Nanobody design against the lysine N-acyltransferase MbtK

Target, MbtK from Streptomyces (possibly a single domain): MHMGTGEEYRAPAPSGAAGEQETVELPAPPAPPRTPSGPPGGDLLDGVPDWGPAAVADGPVRRSLRLRPVRPQSDLPLLTAWFGGPAAEFWEPPRDPAERLAALLSGDGREVPCLGLLDGAPAGYWELYRADLSVLAGRFPCLPHDTGMRVLLAPALARRPGPAAALLAAAGELVLHSRPACRRVLAAPDVRDGAVVTAHHRAGFRTVTELTAEAVTGAGAGGRTSPARRIAVLVRER

Starting nanobody: DVQLVESGGGLVQPGGSLRLSCAASESISDDDAMAWYRQGPGEQRELVAVIYGGGLTDYADSVKGRFTISRDNAKNMVYLLMSNLRPEDTAVYYCNRIFDGPWGQGTQVTVSS

Co-folded model of the target and the binder:
């Protein structure tokens, strides 16, 4: 997927983080599946079958965003291309995308890989997760039902700050509308990804802190520890 | 904003074929995603087909196997080859660069006996 020409994203706005900066390691995959404490899918994200629509407002044309779980058999070629392309520079792509997607889709609903559809056309890849039930919760004071999103925008969109911000704003609205108990949407992009950080700021997220994180590449027995990197913890409140 | 002009619509009998063309006023980047949408009478505009940089395509279920989207970046053109047309394919067809501005005028396709 290509994005039309436009300005490169500029560096993020000056940090306004509220908390102390700490070194935090984010190495672990989500906890193993556990027996749900209530009805299946109650508090978890396993009920993200088709969220939307949400209005995407960018200029005079209004478009509609929907989020649905990834369908590996049909979505994998596109996602493989996106993870191999320039928009994924600071995203840690899975070593085996098909295996990662299968693992996430068979999980306990704490993390769901989703495809974003802009008027039906794939526009980005989201990993939605219960931030309060993730490794982030041990490193950042999460509230109950805090919902995180990790986003890989389609290449055609990623280099266009107005459309990118509009899409991220719509995704934030979808999360808040679809999860009434959720008061905050979180993102944790690499601080070096100035374009993505700036797009989130324009979408109503604010930087509340930066953390030093260590990511694991490769799943299962073959995983390797990545070099330490810094993430910006971004929050959008209801 | 790039201007996109649709053409090639017309009246055709069921089972017939048409090729729609979309001419861009400026160069289409290899990275751009280009799409055809349609809007039937009293209906909302819906995606018909999309072609991404690198040539990956996707289609609405209602047209799979009958329609083919293609692009020629050297000529700044996008095409929609429609085969085995049905009355329910009657609509105004719009070409769009995904994430871009206003819709154009479109081109009318009418499938009737």
């Amino acid at each position: 997927m290509h994005m039309g020409t436009g300005e490169e994203y500029r560096a993020p706005a000056p940090s306004g983080a509220a908390g102390e900066q700490e070194t935090v390691e984010l190495p672990a995959p989500p906890a193993p599946p556990r027996t749900p404490s209530g009805p299946p899918g109650g508090d978890l994200l396993d009920g993200v079958p088709d969220w939307g629509p949400a209005a995407v407002a960018d200029g005079p044309v209004r478009r509609s965003l929907r989020l649905r779980p990834v369908r590996p058999q049909s979505d994998l070629p596109l996602l493989t291309a996106w993870f191999g392309g320039p928009a994924a520079e600071f995203w840690e792509p899975p070593r085996d995308p098909a295996e990662r997607l299968a693992a996430l889709l068979s999980g306990d609903g704490r993390e769901v890989p989703c495809l974003g559809l802009l008027d039906g056309a794939p526009a980005g890849y989201w990993e939605l997760y219960r931030a309060d039930l993730s490794v982030l919760a041990g490193r950042f004071p999460c509230l109950p039902h805090d919902t995180g999103m990790r986003v890989l925008l389609a290449p055609a969109l990623a280099r266009r700050p107005g459309p990118a911000a509009a899409l991220l704003a719509a995704a934030g609205e979808l999360v808040l509308h679809s999860r009434p108990a959720c008061r905050r949407v979180l993102a944790a992009p690499d601080v070096r990804d100035g374009a993505v950080v700036t797009a989130h700021h324009r979408a109503g997220f604010r930087t509340v802190t930066e953390l030093t994180a260590e990511a694991v590449t490769g799943a299962g027995a073959g995983g390797r520890t990545s070099p330490a990197r810094r993430i910006a913890v971004l929050v959008r409140e209801r | 904003d790039v201007q996109l002009v649709e053409s090639g619509g017309g009246l055709v009998q069921p089972g017939g074929s048409l090729r729609l063309s979309c001419a861009a006023s400026e160069s289409i980047s290899d990275d751009d995603a280009m799409a055809w949408y349609r809007q039937g009478p009293g209906e909302q505009r819906e995606l018909v087909a999309v072609i991404y940089g690198g040539g990956l395509t996707d289609y609405a279920d209602s047209v799979k196997g009958r329609f083919t989207i293609s692009r020629d970046n050297a000529k700044n053109m996008v095409y929609l080859l429609m085969s085995n047309l049905r009355p329910e394919d009657t609509a105004v067809y719009y070409c769009n660069r995904i994430f871009d501005g206003p819709w154009g005028q479109g081109t009318q396709v009418t499938v009737s006996s």

The site on MbtK combined strand residues (Val61, Arg63, Leu118, Ala121 to Ala123), loop residues (Pro60, Asp119, Gly120, Arg160) and helical residues (Leu78, Ala156, Leu157, Arg159, Pro163). Numbering is sequential along each chain and follows no antibody scheme. All structures and outcomes here were computed, and none was confirmed by experiment. Each step mutated the nanobody and was compared with the current lead, initially the starting design.

The first step changed Asp32 to Asn in CDR1, where the aspartate had no stable contact with MbtK. The variant ranked far lower and was dropped. It had no reliable binding pose, and the contacts offered no explanation, although the lost negative charge may have mattered near the target's arginines.

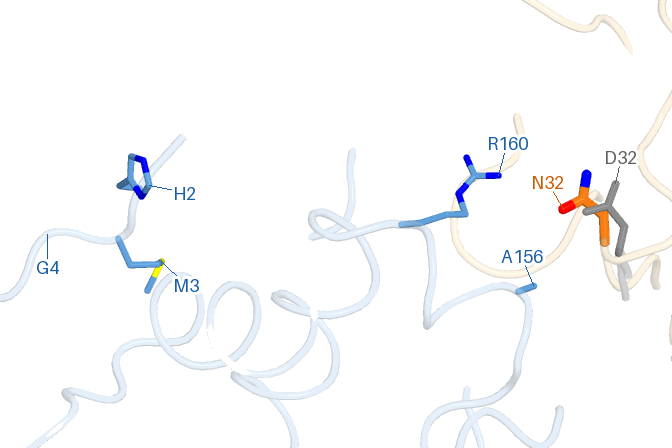
Asp32 to Asn, with the old side chain gray, the new one orange, and target residues including Ala156 and Arg160 blue. In every panel, a dashed line is a polar contact in that particular model; only those that persist from model to model count as bonds in the text.

Next came Asp100 to Lys in CDR3. The aspartate formed a salt bridge with target Arg160, and its backbone hydrogen-bonded to target Arg63. This mutation was predicted to be severely damaging. The complex could not be modelled with confidence, plausibly because lysine turned an attraction to Arg160 into repulsion.

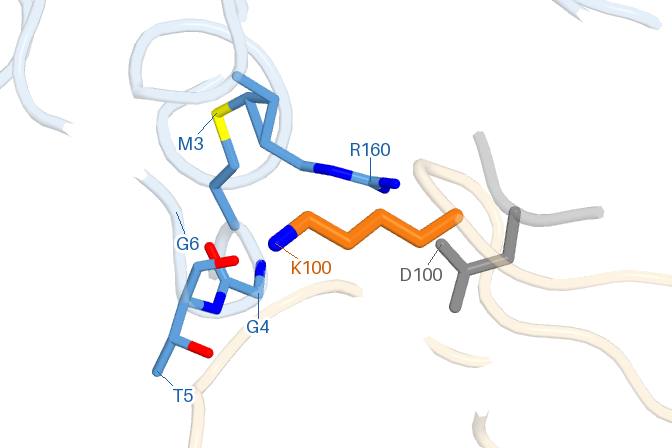
Asp100 to Lys, laid onto the earlier pose, with target Arg160 and Met3 to Gly6.

Asp31 to Ser altered a CDR1 residue that was salt-bridged to target Arg159. The change was expected to reduce affinity. No dependable pose emerged, and the short, neutral serine presumably could not replace the charge pair.

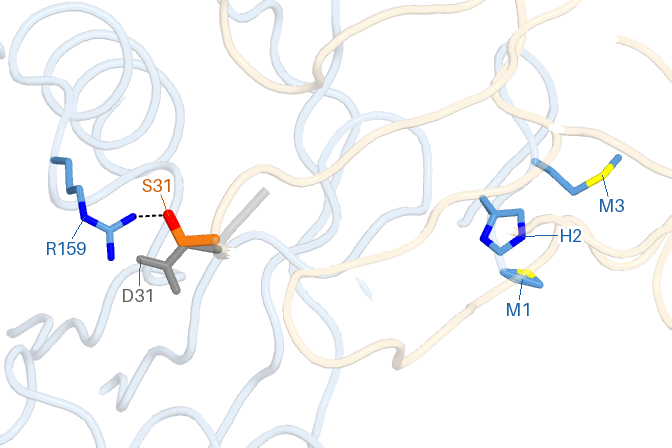
Asp31 to Ser, with target Arg159 and Met1 to Met3.

Asp31 to Thr replaced the same partner of target Arg159. It underperformed in silico, so the starting design remained the current lead. The pose was again uncertain, suggesting that a hydroxyl was a poor substitute for the carboxylate.

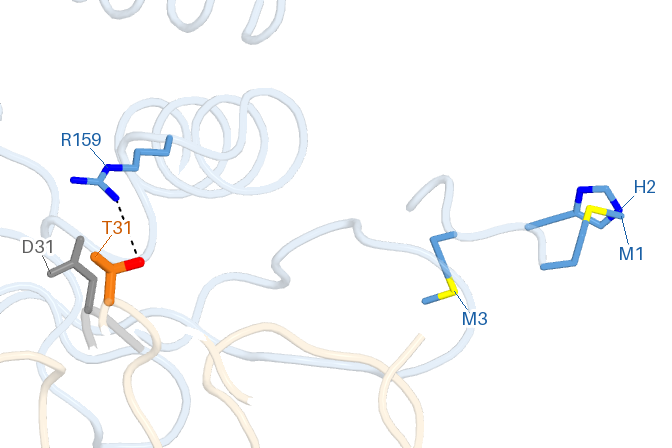
Asp31 to Thr, shown alongside target residues Met1 to Met3 and Arg159.

In CDR2, Tyr52 to Pro exchanged a ring that lay against target Leu78 and Pro122 and hydrogen-bonded to the Pro122 backbone. The variant ranked higher and became the current lead. Proline packed against target Ala121 and Pro122, and the nanobody shifted. Its framework Tyr37 gained hydrogen bonds to target Arg63 and Asp119, while its Leu47 moved from target Gly120 and Ala121 to Asp119. A compact, rigid residue may have let the framework settle into this arrangement.

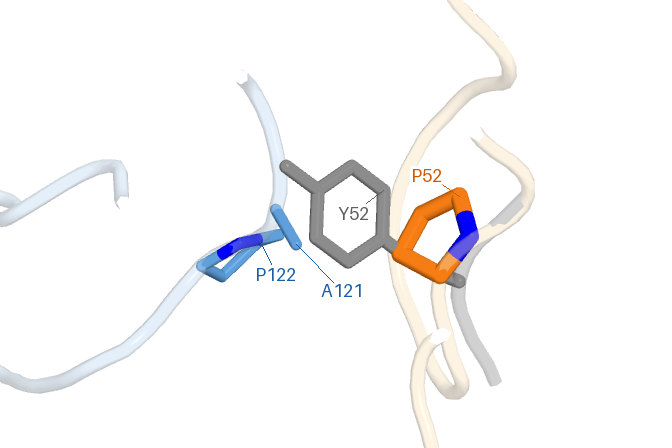
Tyr52 to Pro beside target Ala121 and Pro122, with the old binder laid onto the new pose.

Ser29 to Glu followed, at a CDR1 position that only grazed target Arg159. The mutation was expected to enhance affinity and was carried forward with Pro52. Glutamate rested against Arg159, the pose moved again, and the nanobody's Asp32 gained a salt bridge to that arginine. The added negative charge probably helped draw the loop toward this basic patch.

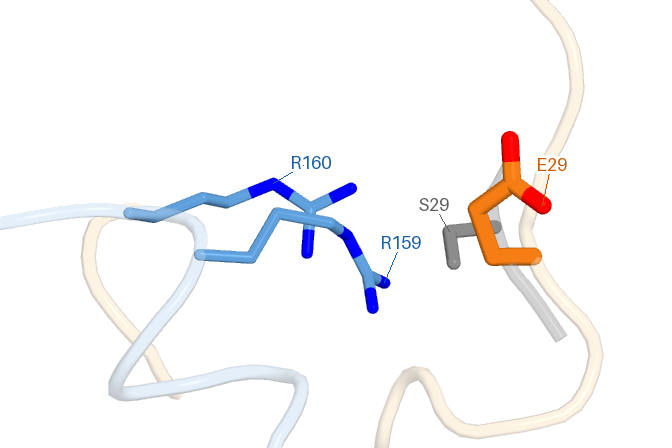
Ser29 to Glu, with target Arg159 and Arg160.

Ile98 to Asn changed a CDR3 residue that packed against target Arg63 and Leu118 and hydrogen-bonded to Arg63 through its backbone. The result underperformed badly in silico. In a shifted pose, asparagine touched target Ala156 instead, and the nanobody's Arg45 and Glu46 found new polar contacts around target Arg62. However, its Phe99 left target Ala123 and its Asp32 lost a salt bridge to target Arg160. The nonpolar isoleucine had likely held CDR3 in place.

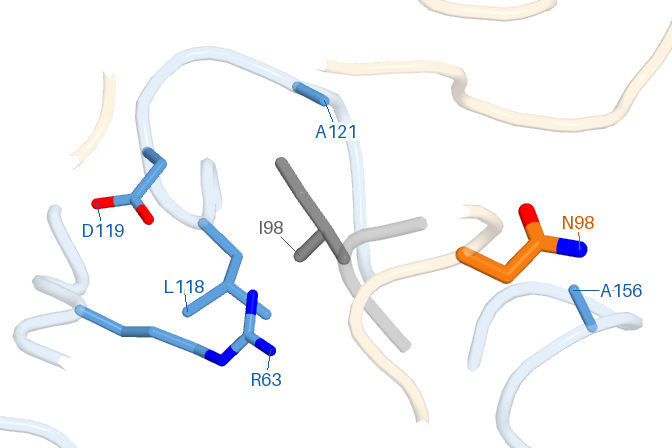
Ile98 to Asn, with target Arg63, Leu118, Asp119, Ala121 and Ala156.

Nearby, Asn96 to Gly removed a side chain from a position hydrogen-bonded to target Arg63. A large reduction in affinity was predicted. Glycine made no lasting contact, and the nanobody's Ile98 slid from Arg63 to target Ala121, while its Tyr37 came to lie against Arg63. Both the missing hydrogen bond and a more flexible CDR3 could have contributed.

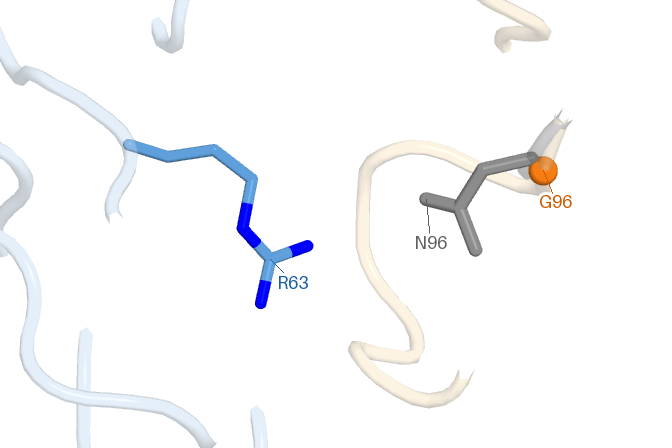
Asn96 to Gly, with target Arg63.

Asp32 to Gln came at a point when the aspartate formed salt bridges with target Arg159 and Arg160. The variant ranked lower than the current lead. Glutamine merely brushed target Ala156 and Arg159, and the nanobody's Glu29 lost its contact with Arg159. Together with the asparagine result, this suggested that a neutral amide could not do the work of an acid here.

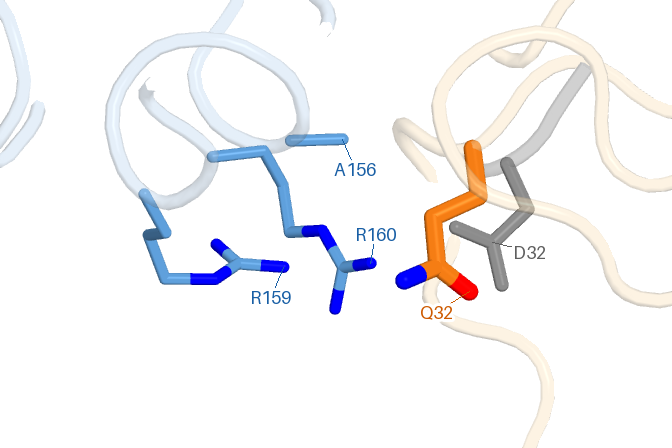
Asp32 to Gln, with target Ala156, Arg159 and Arg160.

Pro52 to Asp replaced the CDR2 residue resting on target Pro122. It was predicted to be damaging, and proline stayed. Aspartate still lay against Pro122, so the contacts did not explain the drop. A charge may have been unwelcome on this nonpolar surface, or the loop may have needed proline's rigidity.

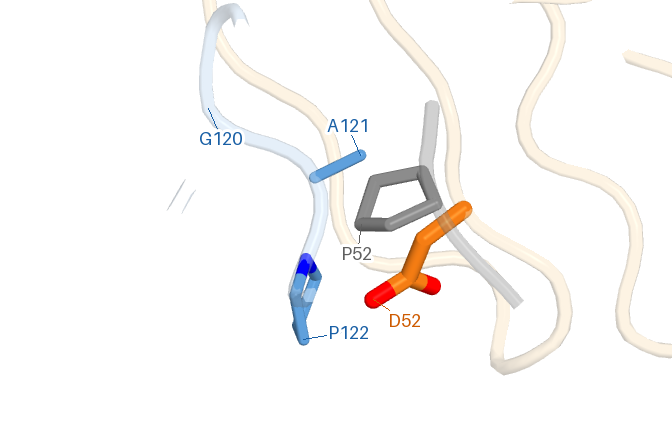
Pro52 to Asp, with target Gly120, Ala121 and Pro122.

Asp32 to Glu lengthened the side chain paired with target Arg159 and Arg160. This variant outperformed the current lead in silico and took its place, retaining Glu29 and Pro52. Glutamate kept the salt bridges, although the nanobody's Glu29 no longer packed against Arg159. The extra reach may have improved the geometry of the pairing. Because the similarly long glutamine had ranked lower, length seemed to help only alongside charge.

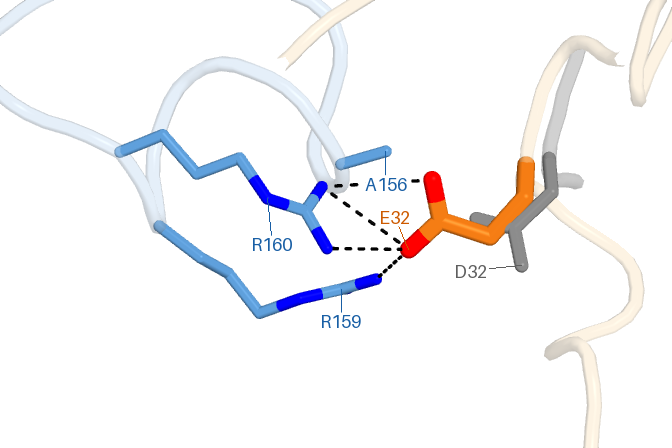
Asp32 to Glu among target residues Ala156, Arg159 and Arg160.

Ala33 to Thr enlarged a CDR1 residue that was in only faint contact with target Ala121. The variant ranked much lower. Threonine found no consistent partner, the pose shifted, and the nanobody's Tyr37 lost its hydrogen bonds to target Arg63 and Asp119. The framework returned to contacts like those of the starting design, perhaps because the branched side chain did not fit the newer arrangement.

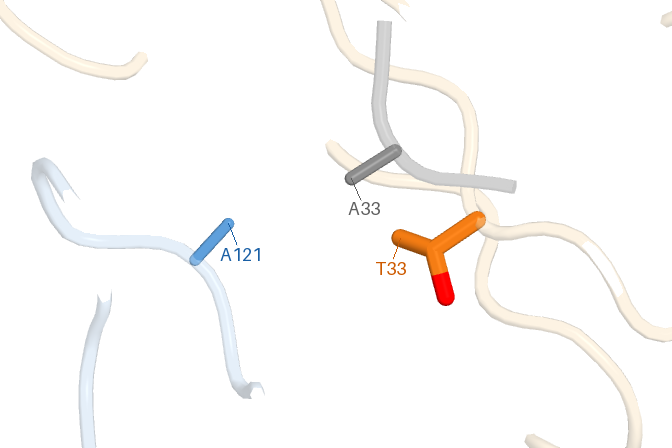
Ala33 to Thr, with target Ala121.

Asp31 to Val was tried when the aspartate packed against target Ala156 as well as pairing with Arg159. The mutation was expected to reduce affinity. Valine preserved the Ala156 contact but could form no salt bridge, and framework Arg45 lost its packing against target Val61. Nonpolar contact alone apparently did not make up for the charge.

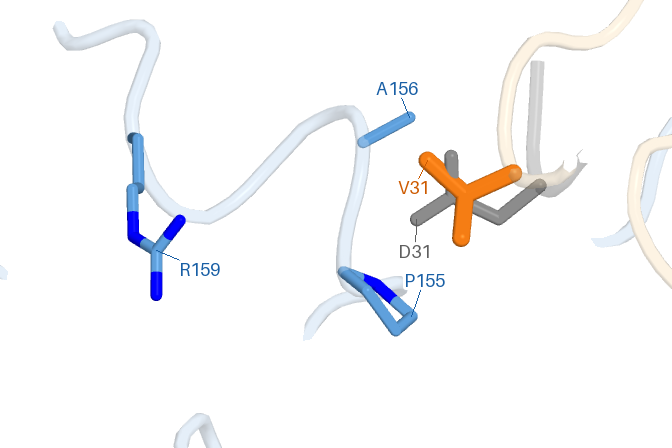
Asp31 to Val, with target Pro155, Ala156 and Arg159.

Ala33 to Ile put a larger nonpolar residue where alanine just reached target Ala121. It was predicted to be highly damaging. Isoleucine packed against target Leu157 and CDR3 picked up new contacts, but the nanobody's Glu32 lost its salt bridge to target Arg160 and its Tyr37 lost the hydrogen bond to target Asp119. As with threonine, added bulk seemed to disturb the surrounding interface.

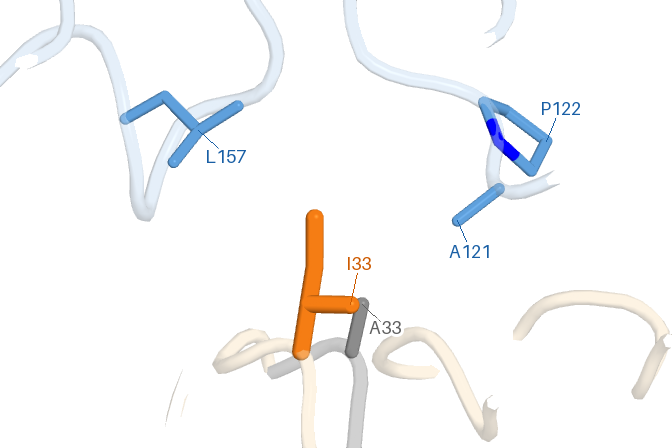
Ala33 to Ile, with target Ala121, Pro122 and Leu157.

Asp31 to Tyr placed an aromatic ring at the position that touched target Ala156 and paired with Arg159. The variant fell far below the current lead in the ranking. Tyrosine held no steady contact, and the neighboring Glu32 also lost its salt bridge to target Arg159. Bulk probably compounded the loss of charge shared by every substitution here.

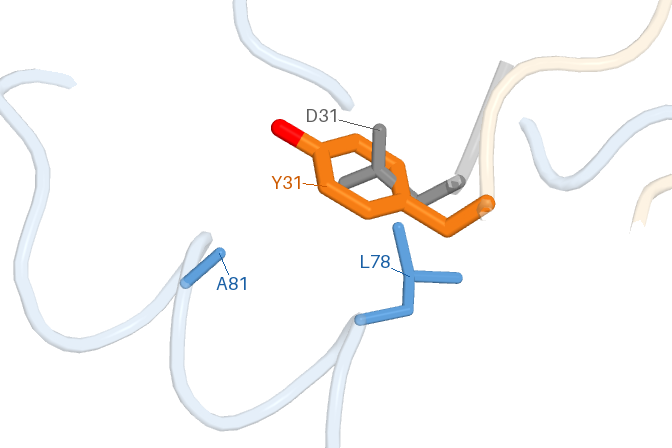
Asp31 to Tyr, with target Leu78 and Ala81 and the old binder laid onto the new pose.

Pro52 to Thr exchanged the ring that sat against target Ala121 and Pro122. It underperformed in silico and was not kept. The pose moved and threonine scarcely reached Pro122. Proline had now outranked tyrosine, aspartate and threonine, which suggested that its particular shape or backbone constraint mattered.

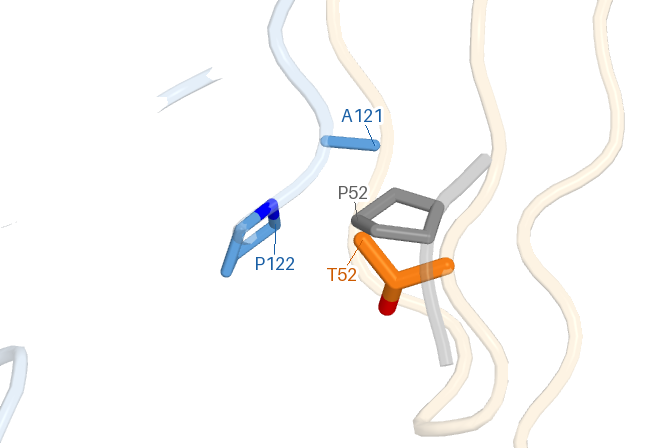
Pro52 to Thr, with target Ala121 and Pro122.

The best design overall carried Ser29 to Glu, Asp32 to Glu and Tyr52 to Pro. It ranked far higher than the starting nanobody, and its interface was predicted with confidence.

Final nanobody: DVQLVESGGGLVQPGGSLRLSCAASESIEDDEAMAWYRQGPGEQRELVAVIPGGGLTDYADSVKGRFTISRDNAKNMVYLLMSNLRPEDTAVYYCNRIFDGPWGQGTQVTVSS

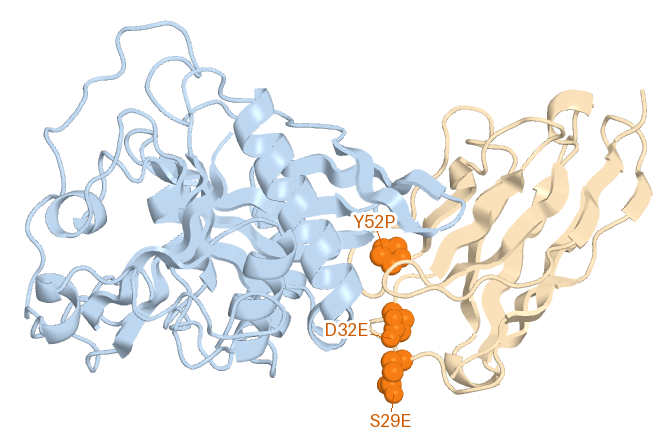
The final complex, with the target pale blue, the nanobody pale orange, and side chains that differ from the start as orange spheres.

Overall, the predictions favored an acidic CDR1 facing target Arg159 and Arg160, with aspartate at nanobody position 31 and glutamate at 32. Glutamate at 29 was also advantageous in silico, although it held no steady contact in the final complex. Proline suited position 52, against target Ala121 and Pro122. Around target Arg63, the predictions favored Asn96 for hydrogen bonding and Ile98 for nonpolar packing, supported by framework Tyr37. The nanobody's Phe99 lay against target Leu118, Ala123, Ala156 and Leu157, but was never varied. The changes to avoid, by these predictions, were neutral residues at 31 or 32, branched side chains in place of Ala33, glycine at 96, a polar amide at 98, and a positive charge at 100 beside target Arg160.